The target is a polyketide cyclase/dehydrase from Actinomycetes.

Target sequence: MPRSILLTRSTILTRTPAEVFTPTLVLPLPALFSTWFGPIPPIREVVDQTGDWQHAGQTRTIKLSGGGQMTERLIEVSEPTRFRYQLSDVTGAIAPLAASIDGEWRFEPSNAGTTVTWQWEIHAKNVVSGLILPVFGKLWNGYADRALTRLGSLVT

Starting minibinder sequence: NNMTEEEYEELVDDLSDLLNTYIEADEEGNPEKTKEEFDKAYELFKERYKDDPEKLELAKKIIKALLQ

Backbone model:
């Protein structure tokens, strides 16, 4: 049976959900994920994108620094509330941890603007050692906080 | 399972703190200082777990896997 871990981080942006949804959805991934965070590589480039990244079913290949890659499929685009995607065919540094990853971005109105939430559910491969996944999750929290801070500077 | 849930959570927290010390030091871009800061934190971690060699061996494996 697959093991999974749910990872969630949020930030508050001073723009409305309608203002930040599409810029977040279509932001060039290397601009957001531009530096190493320990074992977590930046995104070097995105190739083979099928369309404008506005519609469920579209796919692209994410190439990571250090030689890994993965396939991204858009699962749901519900403007201005959320979009969801799946990462699969994972190679490179994180391949031993993850058979697939379900990703989600949520955009909820708040008094100060928008609470932006980024969530990963990692579906681990069956040979992941006992504490590696939860320790990776703690590192991912720091990685995600950095990404959310950078998102704020890029889209506001 | 040889570990209680509380023991798992404590080890996960201690390992994550150690690895985040490495990550924060590494961001300064000085490999010698990064090693110095990590070694200092790792010695404290090893002292904390000195009476628990099974946790220390598990920790060494996790550190190796994540910092390769």
């Amino acid at each position: 049976m697959p093991r999974s871990i749910l990872l969630t981080r949020s930030t508050i942006l001073t723009r409305t959900p309608a203002e930040v949804f599409t810029p977040t959805l279509v932001l060039p991934l290397p601009a957001l994920f531009s530096t190493w965070f320990g074992p977590i590589p930046p995104i070097r480039e995105v190739v083979d994108q099928t369309g404008d990244w506005q519609h469920a079913g579209q796919t692209r290949t994410i190439k990571l620094s250090g030689g890994g890659q993965m396939t991204e499929r858009l699962i749901e685009v519900s403007e201005p509330t959320r979009f969801r995607y799946q990462l699969s065919d994972v190679t490179g540094a994180i391949a031993p941890l993850a058979a697939s990853i379900d990703g989600e971005w949520r955009f909820e109105p708040s008094n100060a603007g928008t609470t932006v939430t980024w969530q990963w559910e990692i579906h681990a491969k069956n040979v992941v050692s006992g504490l590696i996944l939860p320790v990776f999750g703690k590192l991912w929290n720091g990685y995600a906080d950095r990404a959310l801070t950078r998102l704020g500077s890029l889209v506001t | 399972n040889n570990m209680t849930e509380e023991e798992y959570e404590e080890l996960v927290d201690d390992l994550s703190d150690l690895l985040n010390t490495y990550i924060e030091a590494d961001e300064e871009g000085n490999p010698e200082k990064t090693k110095e800061e990590f070694d200092k934190a790792y010695e404290l971690f090893k002292e904390r777990y000195k009476d628990d060699p099974e946790k220390l061996e598990l920790a060494k494996k996790i550190i190796k896997a994540l910092l390769q």

All structures and binding effects here are computed, not measured, and would need testing in the laboratory.

## L15S, I23A and L58A

In the starting binder, Leu15 rests on target Val135, Ile23 on target Phe37 and Gly38, and Leu58 on target Leu131. Which should bind more strongly, that design or a variant with L15S, I23A and L58A?

The starting design is predicted to be far stronger and remains the working design. Ser15 still meets Val135, but Ala23 keeps only Phe37 and Ala58 just grazes Leu131. Binder Leu19 also leaves target Leu139. New contacts from binder Tyr8 and Tyr22 apparently cannot replace the lost nonpolar surface.

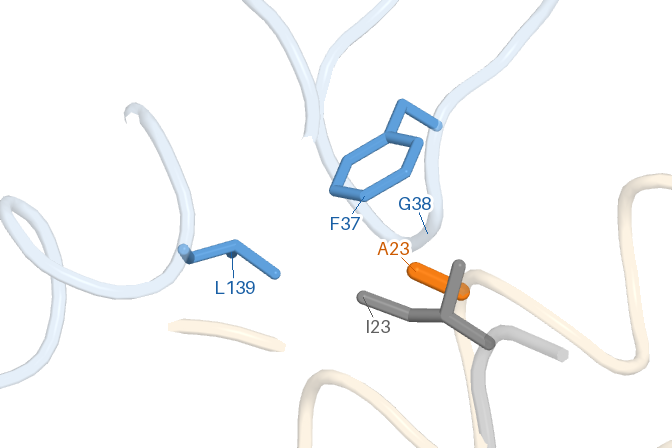
I23A beside target Phe37, Gly38 and Leu139, with the old side chain gray, the new one orange and target residues blue. Throughout, dashed lines are the polar contacts of just the one model drawn; the text goes by what most predictions agree on, which may be fewer bonds.

## L15N, S16A and I23F

Binder Leu15 touches target Val135, Ser16 touches target Lys138, and Ile23 lies on target Phe37 and Gly38. What are L15N, S16A and I23F likely to do to binding?

They are likely to diminish it greatly. No reliable bound arrangement emerges, so there are no contacts to interpret. A polar asparagine facing valine may be costly, but its effect is not isolated.

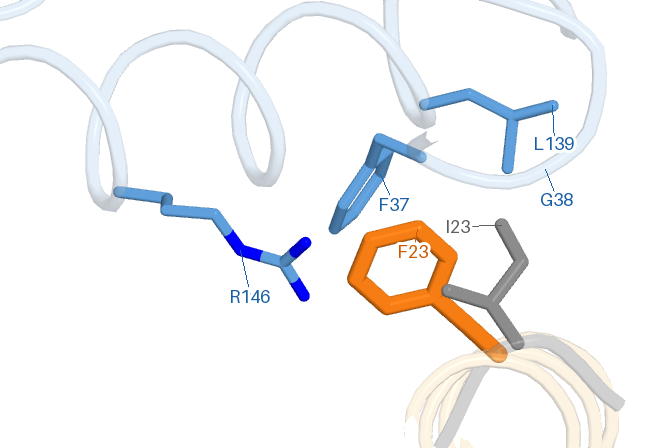
I23F laid onto the earlier design's pose, near target Phe37, Gly38, Leu139 and Arg146.

## S16R, L58T and I62A

Binder Ser16 meets target Lys138, while Leu58 and Ile62 share target Leu131, with Ile62 also covering Ile132 and Val135. Do S16R, L58T and I62A raise affinity?

No, predicted affinity falls sharply, and the binder's placement becomes uncertain. Arginine may repel Lys138, and the two smaller side chains may leave the hydrophobic patch poorly covered.

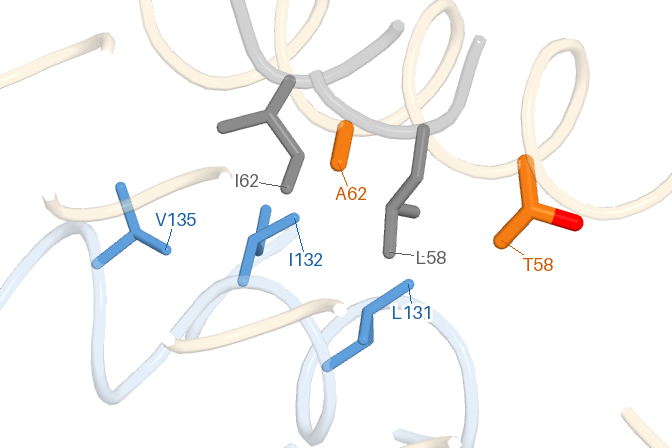
I62A and L58T with target Leu131, Ile132 and Val135.

## L15W, I23V and I62V

Binder Leu15 and Ile62 both contact target Val135, and Ile23 contacts the target loop at Phe37 and Gly38. What would you expect from L15W, I23V and I62V?

Binding probably weakens a great deal. The complex cannot be modelled with confidence. Tryptophan could crowd the interface while the shorter valines loosen it.

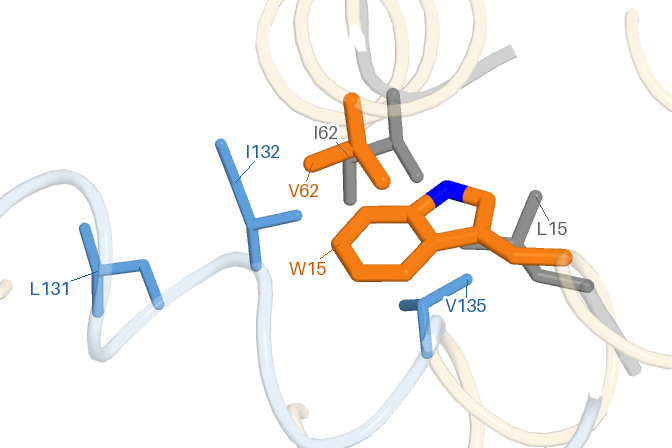
I62V and L15W with target Leu131, Ile132 and Val135.

## L19Y

Binder Leu19 sits against target Leu139. How does L19Y rank against the working design?

The working design is predicted to bind far more strongly. This mutation alone leaves the binder without a dependable placement, suggesting that the site has trouble accommodating a larger ring with a polar hydroxyl.

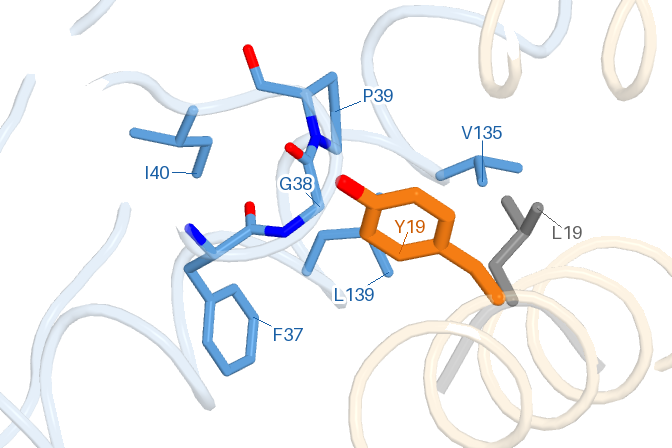
L19Y laid onto the earlier design's pose, near target Phe37, Pro39, Val135 and Leu139.

## K55M

Lys55, in the binder's third helix, has no lasting contact with the target. What is K55M likely to do?

It is likely to diminish binding. Met55 makes no steady contact either. Elsewhere, binder Leu11 loses target Leu131 and binder Leu66 gains target Ile132, an exchange that does not clearly explain the decline.

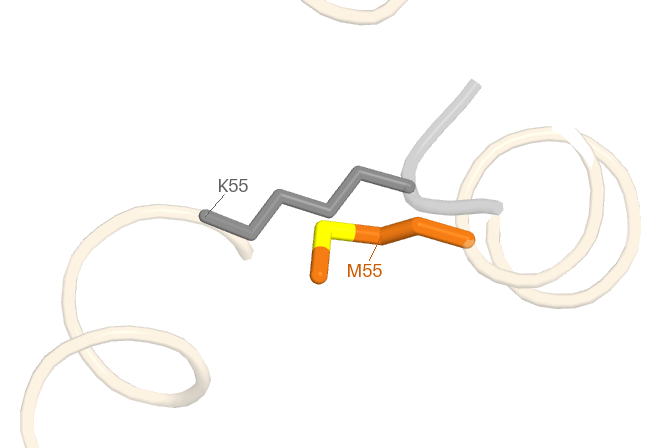
K55M, with no target residue close enough to be drawn.

## Y8F, I62M and A65M

Binder Tyr8 touches target Leu131, Ile62 spans target Leu131, Ile132 and Val135, and Ala65 brushes Ile132. Do Y8F, I62M and A65M improve affinity?

No, computed affinity drops steeply and the binder shifts position. Phe8 now meets target Lys138 and Leu139, Met62 meets target Pro39, and Met65 has no steady partner. Keeping these side chains hydrophobic seems insufficient to preserve the fit.

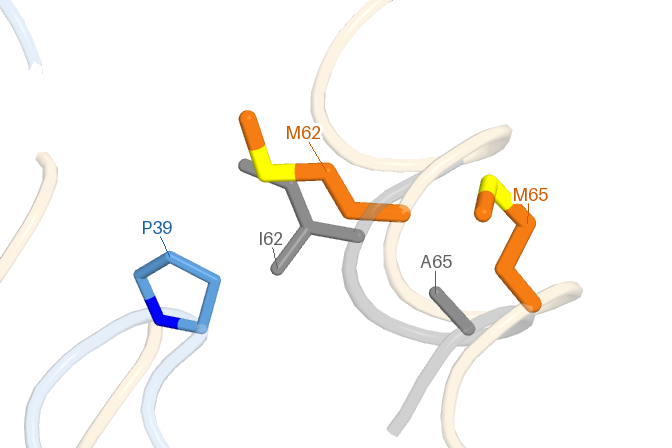
I62M and A65M near target Pro39, with the old binder laid onto the new pose.

## Y22E, I23L and L44A

Binder Ile23 lies on target Phe37 and Gly38, whereas Tyr22 and Leu44 have no regular target partners. How might Y22E, I23L and L44A affect binding?

They probably weaken it. Leu23 keeps Gly38 but trades Phe37 for target Trp36, while binder Asn20 picks up Phe37 and binder Leu67 reaches target Pro39. These contacts offer no clear cause; removing two large side chains may disturb the binder's own packing.

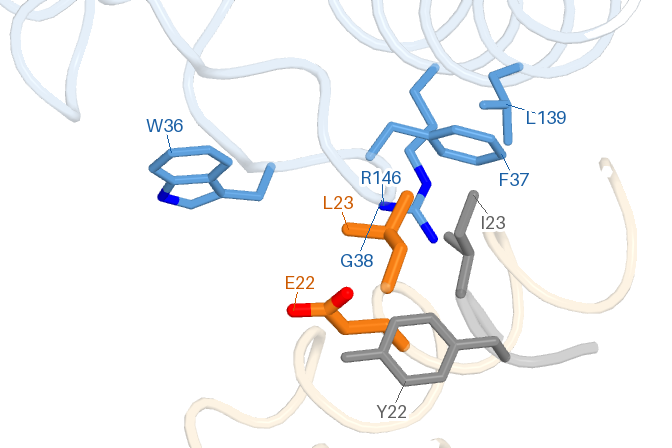
I23L and Y22E with target Trp36, Phe37 and Gly38.

## Y8M, L19T and L66I

Binder Tyr8, Leu19 and Leu66 touch target Leu131, Leu139 and Val135, respectively. Which binds more strongly, the working design or a variant with Y8M, L19T and L66I?

The working design, still the starting sequence, is predicted to win by a wide margin. The variant has no trustworthy bound model. Threonine and isoleucine branch close to the backbone and may suit these helical sites less well than leucine.

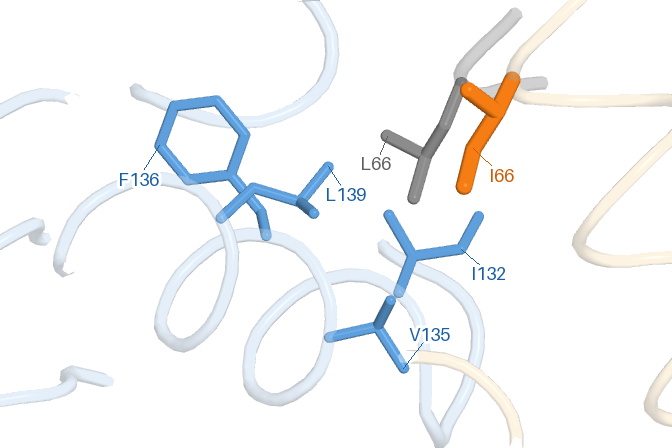
L66I laid onto the earlier design's pose, near target Ile132, Val135, Phe136 and Leu139.

## I23Y, E27P and E37H

Binder Ile23 touches target Phe37 and Gly38, Glu27 in the following loop forms a salt bridge with target Arg146, and binder Glu37 has no steady target contact. What are I23Y, E27P and E37H likely to do?

They are likely to enhance binding, and this variant becomes the working design. Tyr23 retains Phe37 and Gly38, and both Tyr23 and Pro27 hydrogen-bond to Arg146 through their backbones. His37 stays out of the interface.

Binder Pro31 and Thr34 gain target Trp36 and Gly38, and binder Tyr8 hydrogen-bonds to the backbone of target Leu131, although binder Leu11, Leu19 and Leu58 lose packing contacts. Proline may stiffen the loop in a useful shape, but no single mutation can take the credit.

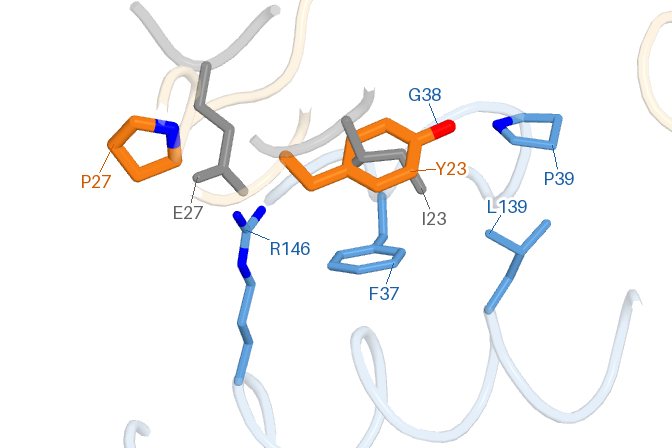
I23Y and E27P with target Phe37, Gly38 and Arg146.

## L15W

In the new working design, binder Leu15 still rests on target Val135. Is L15W on its own a gain-of-affinity mutation?

No, it greatly reduces predicted affinity, and no convincing complex forms in the model. Tryptophan's double ring is probably too bulky for the space that leucine occupies.

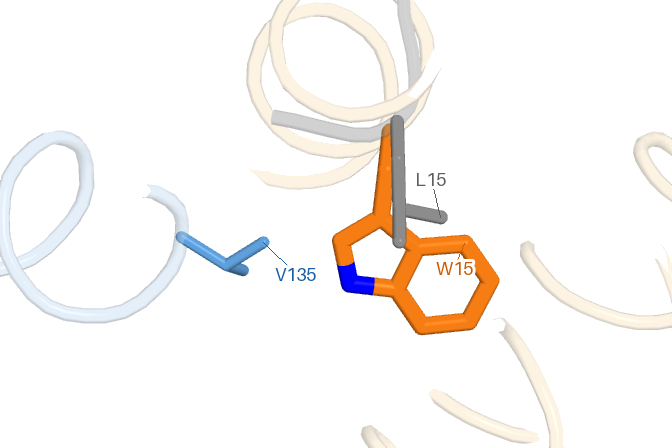
L15W beside target Val135.

## S16F, L19P and P31I

Binder Ser16 contacts target Lys138, Leu19 skims target Val135 and Leu139, and Pro31 rests on target Trp36. What would you expect S16F, L19P and P31I to do?

They probably weaken binding severely, leaving the bound position unresolved. Proline within the first helix is a plausible cause, since it lacks the backbone hydrogen that helical bonding needs, though the other mutations may contribute.

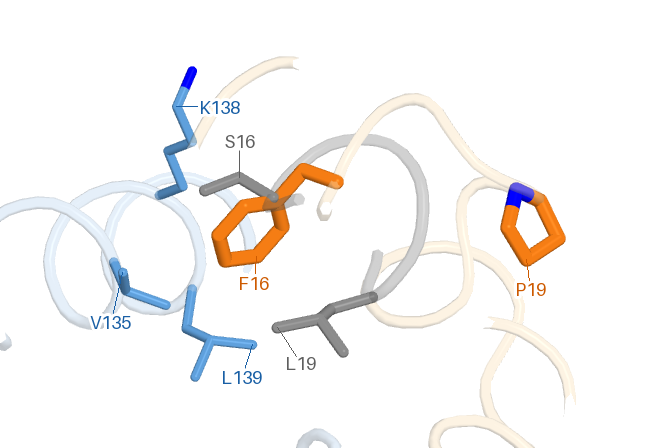
S16F and L19P with target Val135, Lys138 and Leu139.

## L15I

L15I replaces the binder leucine touching target Val135 with its isomer. Which version binds more strongly?

The leucine version is predicted to be far stronger. Ile15 still touches Val135, but despite some gains elsewhere, binder Tyr8 loses its packing against target Leu131, Pro27 its bond to target Arg146, and Pro31 its contact with target Trp36. Shape appears to matter here as well as size, perhaps because it sets how the helices sit.

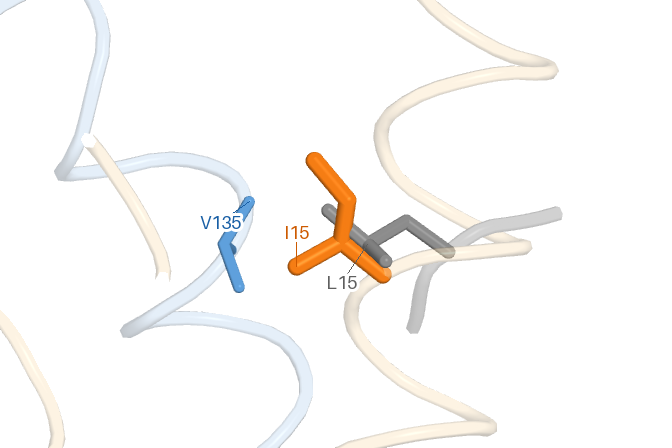
L15I beside target Val135.

## E28D

Glu28, in the binder's loop, only brushes target Thr35 and Trp36. What is E28D likely to do to binding?

Likely nothing, and the working design keeps Glu28. Aspartate makes the same glancing contacts with the same charge, so shortening this peripheral side chain seems to matter little.

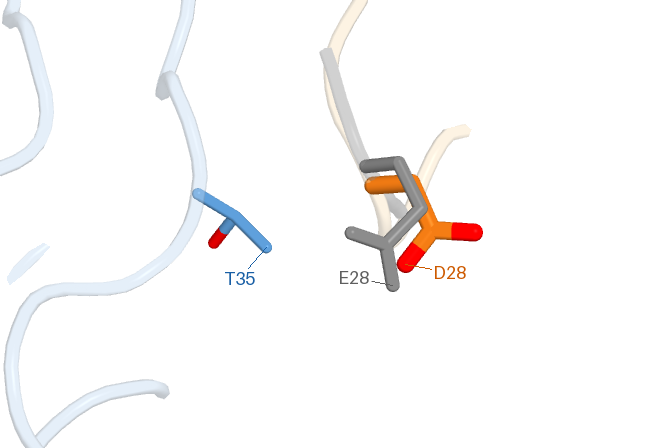
E28D beside target Thr35.

## Y22Q, E28D and F38V

Binder Tyr22 has no steady target partner, Glu28 grazes target Thr35 and Trp36, and binder Phe38, in the second helix, lies against target Pro39. Do Y22Q, E28D and F38V increase affinity?

No, the predicted loss is large. Val38 no longer reaches Pro39, Gln22 remains unengaged, and Asp28 grazes only Thr35. Binder Asn20 and Tyr23 gain contacts, but Pro27 loses its bond to target Arg146. Since E28D alone looks neutral, losing one or both aromatic rings is the likelier cause.

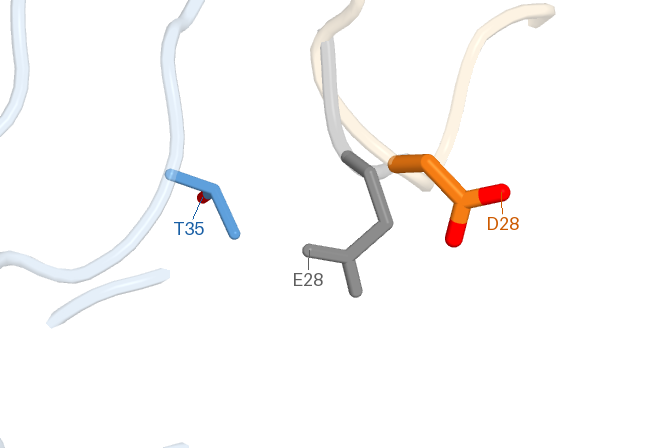
E28D in this variant, beside target Thr35.

## N20L

Asn20, in the binder's first helix, touches target Phe37. What effect, if any, would you expect from N20L?

It probably strengthens binding, and it joins the working design. Leu20 keeps Phe37 and adds target Lys138 and Leu139, while binder Gln68 loses target Pro96. Leucine plausibly suits this site better than a polar amide, bridging the aromatic ring of the target's loop and the nonpolar surfaces of its helix.

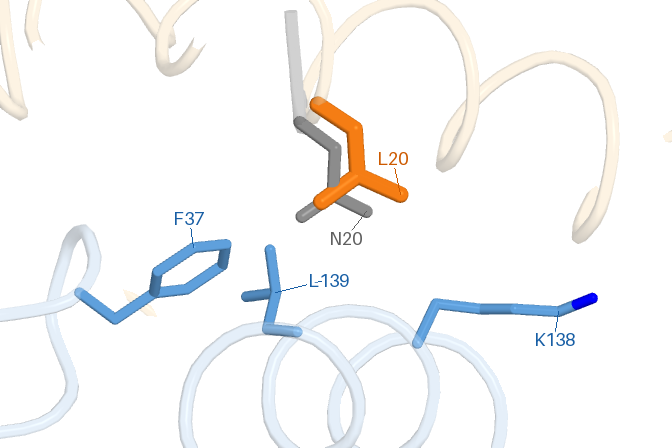
N20L with target Phe37, Lys138 and Leu139.

## L19I, T21K and K61F

Binder Leu19 now only grazes target Val135, and Thr21 and Lys61 make no lasting target contact. How does a variant with L19I, T21K and K61F rank against the working design?

The variant is predicted to be stronger, so all three mutations are carried forward. From the third helix, Phe61 settles against target Val128 and Ile132. Ile19 lightly touches target Val135 and Leu139, Lys21 has no steady partner, and binder Leu66 trades Leu139 for Val135. Added hydrophobic coverage by Phe61 is a plausible explanation, though it is not tested alone.

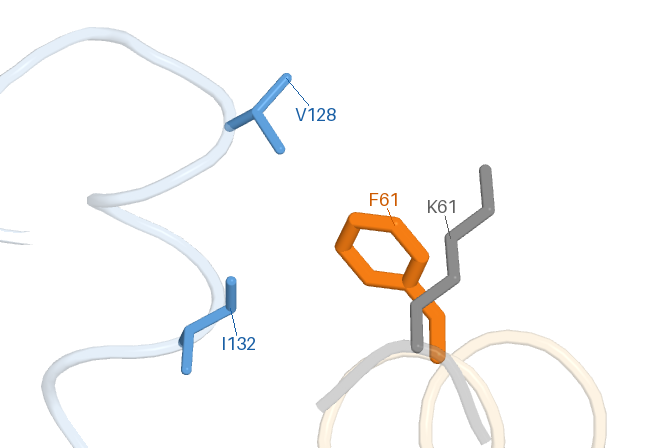
K61F with target Val128 and Ile132.

## S16Y

Binder Ser16 sits against target Lys138. What is S16Y likely to do to binding?

It is likely to diminish it greatly. Tyr16 reaches target Leu139 as well as Lys138, and some neighbours gain contacts. However, binder Leu20 loses Lys138, and binder Tyr23 loses both target Phe37 and its bond to target Arg146. The large ring seems to gain local contact by displacing more useful interactions.

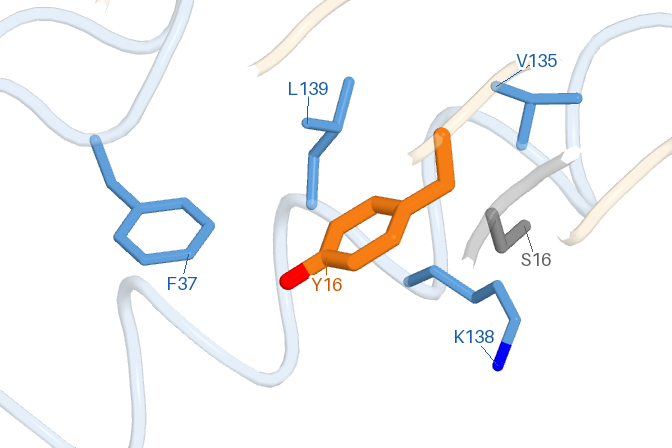
S16Y with target Phe37, Val135, Lys138 and Leu139.

## E28L, F61H and I62R

Binder Glu28 skims target Thr35, Trp36 and Arg146, Phe61 covers target Val128 and Ile132, and Ile62 covers target Ile132 and Val135. Do E28L, F61H and I62R bring a gain in affinity?

No, expected affinity is much lower, and the working design stands. The variant cannot be placed reliably. Charged arginine and polar histidine are probably poor partners for this hydrophobic patch.

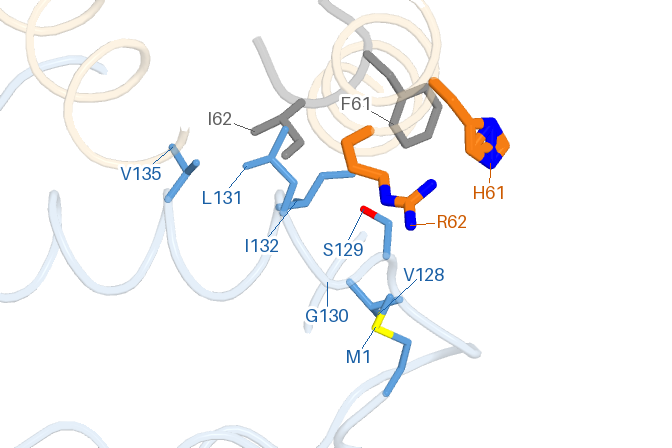
I62R and F61H with target Val128, Leu131, Ile132 and Val135.

## Which design comes out best?

The best design carries L19I, N20L, T21K, I23Y, E27P, E37H and K61F. It is predicted to bind far better than the start, with a confidently modelled interface.

Final sequence: NNMTEEEYEELVDDLSDLILKYYEADPEGNPEKTKEHFDKAYELFKERYKDDPEKLELAKFIIKALLQ

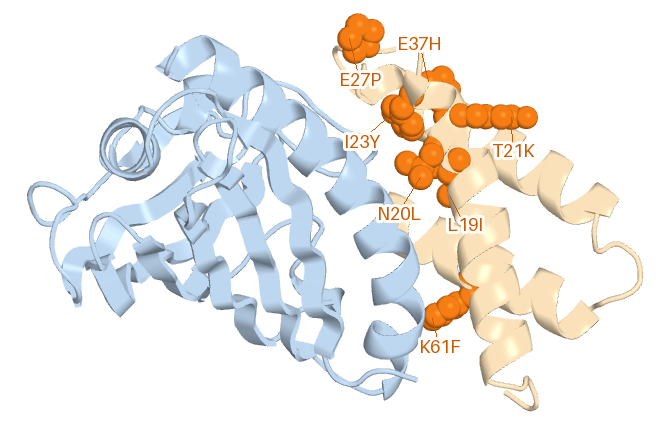
The whole final complex, with the target pale blue, the binder pale orange and side chains that differ from the start as orange spheres.

## What does this target want from a binder?

The predictions favor hydrophobic coverage of the target's helical stretch from Val128 to Leu139. Binder Tyr8 and Val12 supply it from the first helix, and Phe61, Ile62, Ala65 and Leu66 from the third. Tyr8 also hydrogen-bonds to the backbone of target Leu131, and binder Asp13 pairs with target Lys138.

They also favor engaging the target loop from Trp36 to Pro39, using aromatic binder residues Tyr23 and Phe38 along with Pro31 and Thr34. Binder Leu20 links the two target regions and is the only improvement traced to a single mutation. The backbones of binder Tyr23, Asp26 and Pro27 hold target Arg146 without the original salt bridge.

On the binder, the predictions favor keeping leucine at 15 and a small serine at 16. They disfavor tryptophan or even isoleucine at 15, and tyrosine at 16 or 19. Less certainly, because these mutations come in groups, they argue against proline at 19, shrinking Phe38, and small or charged side chains at 62.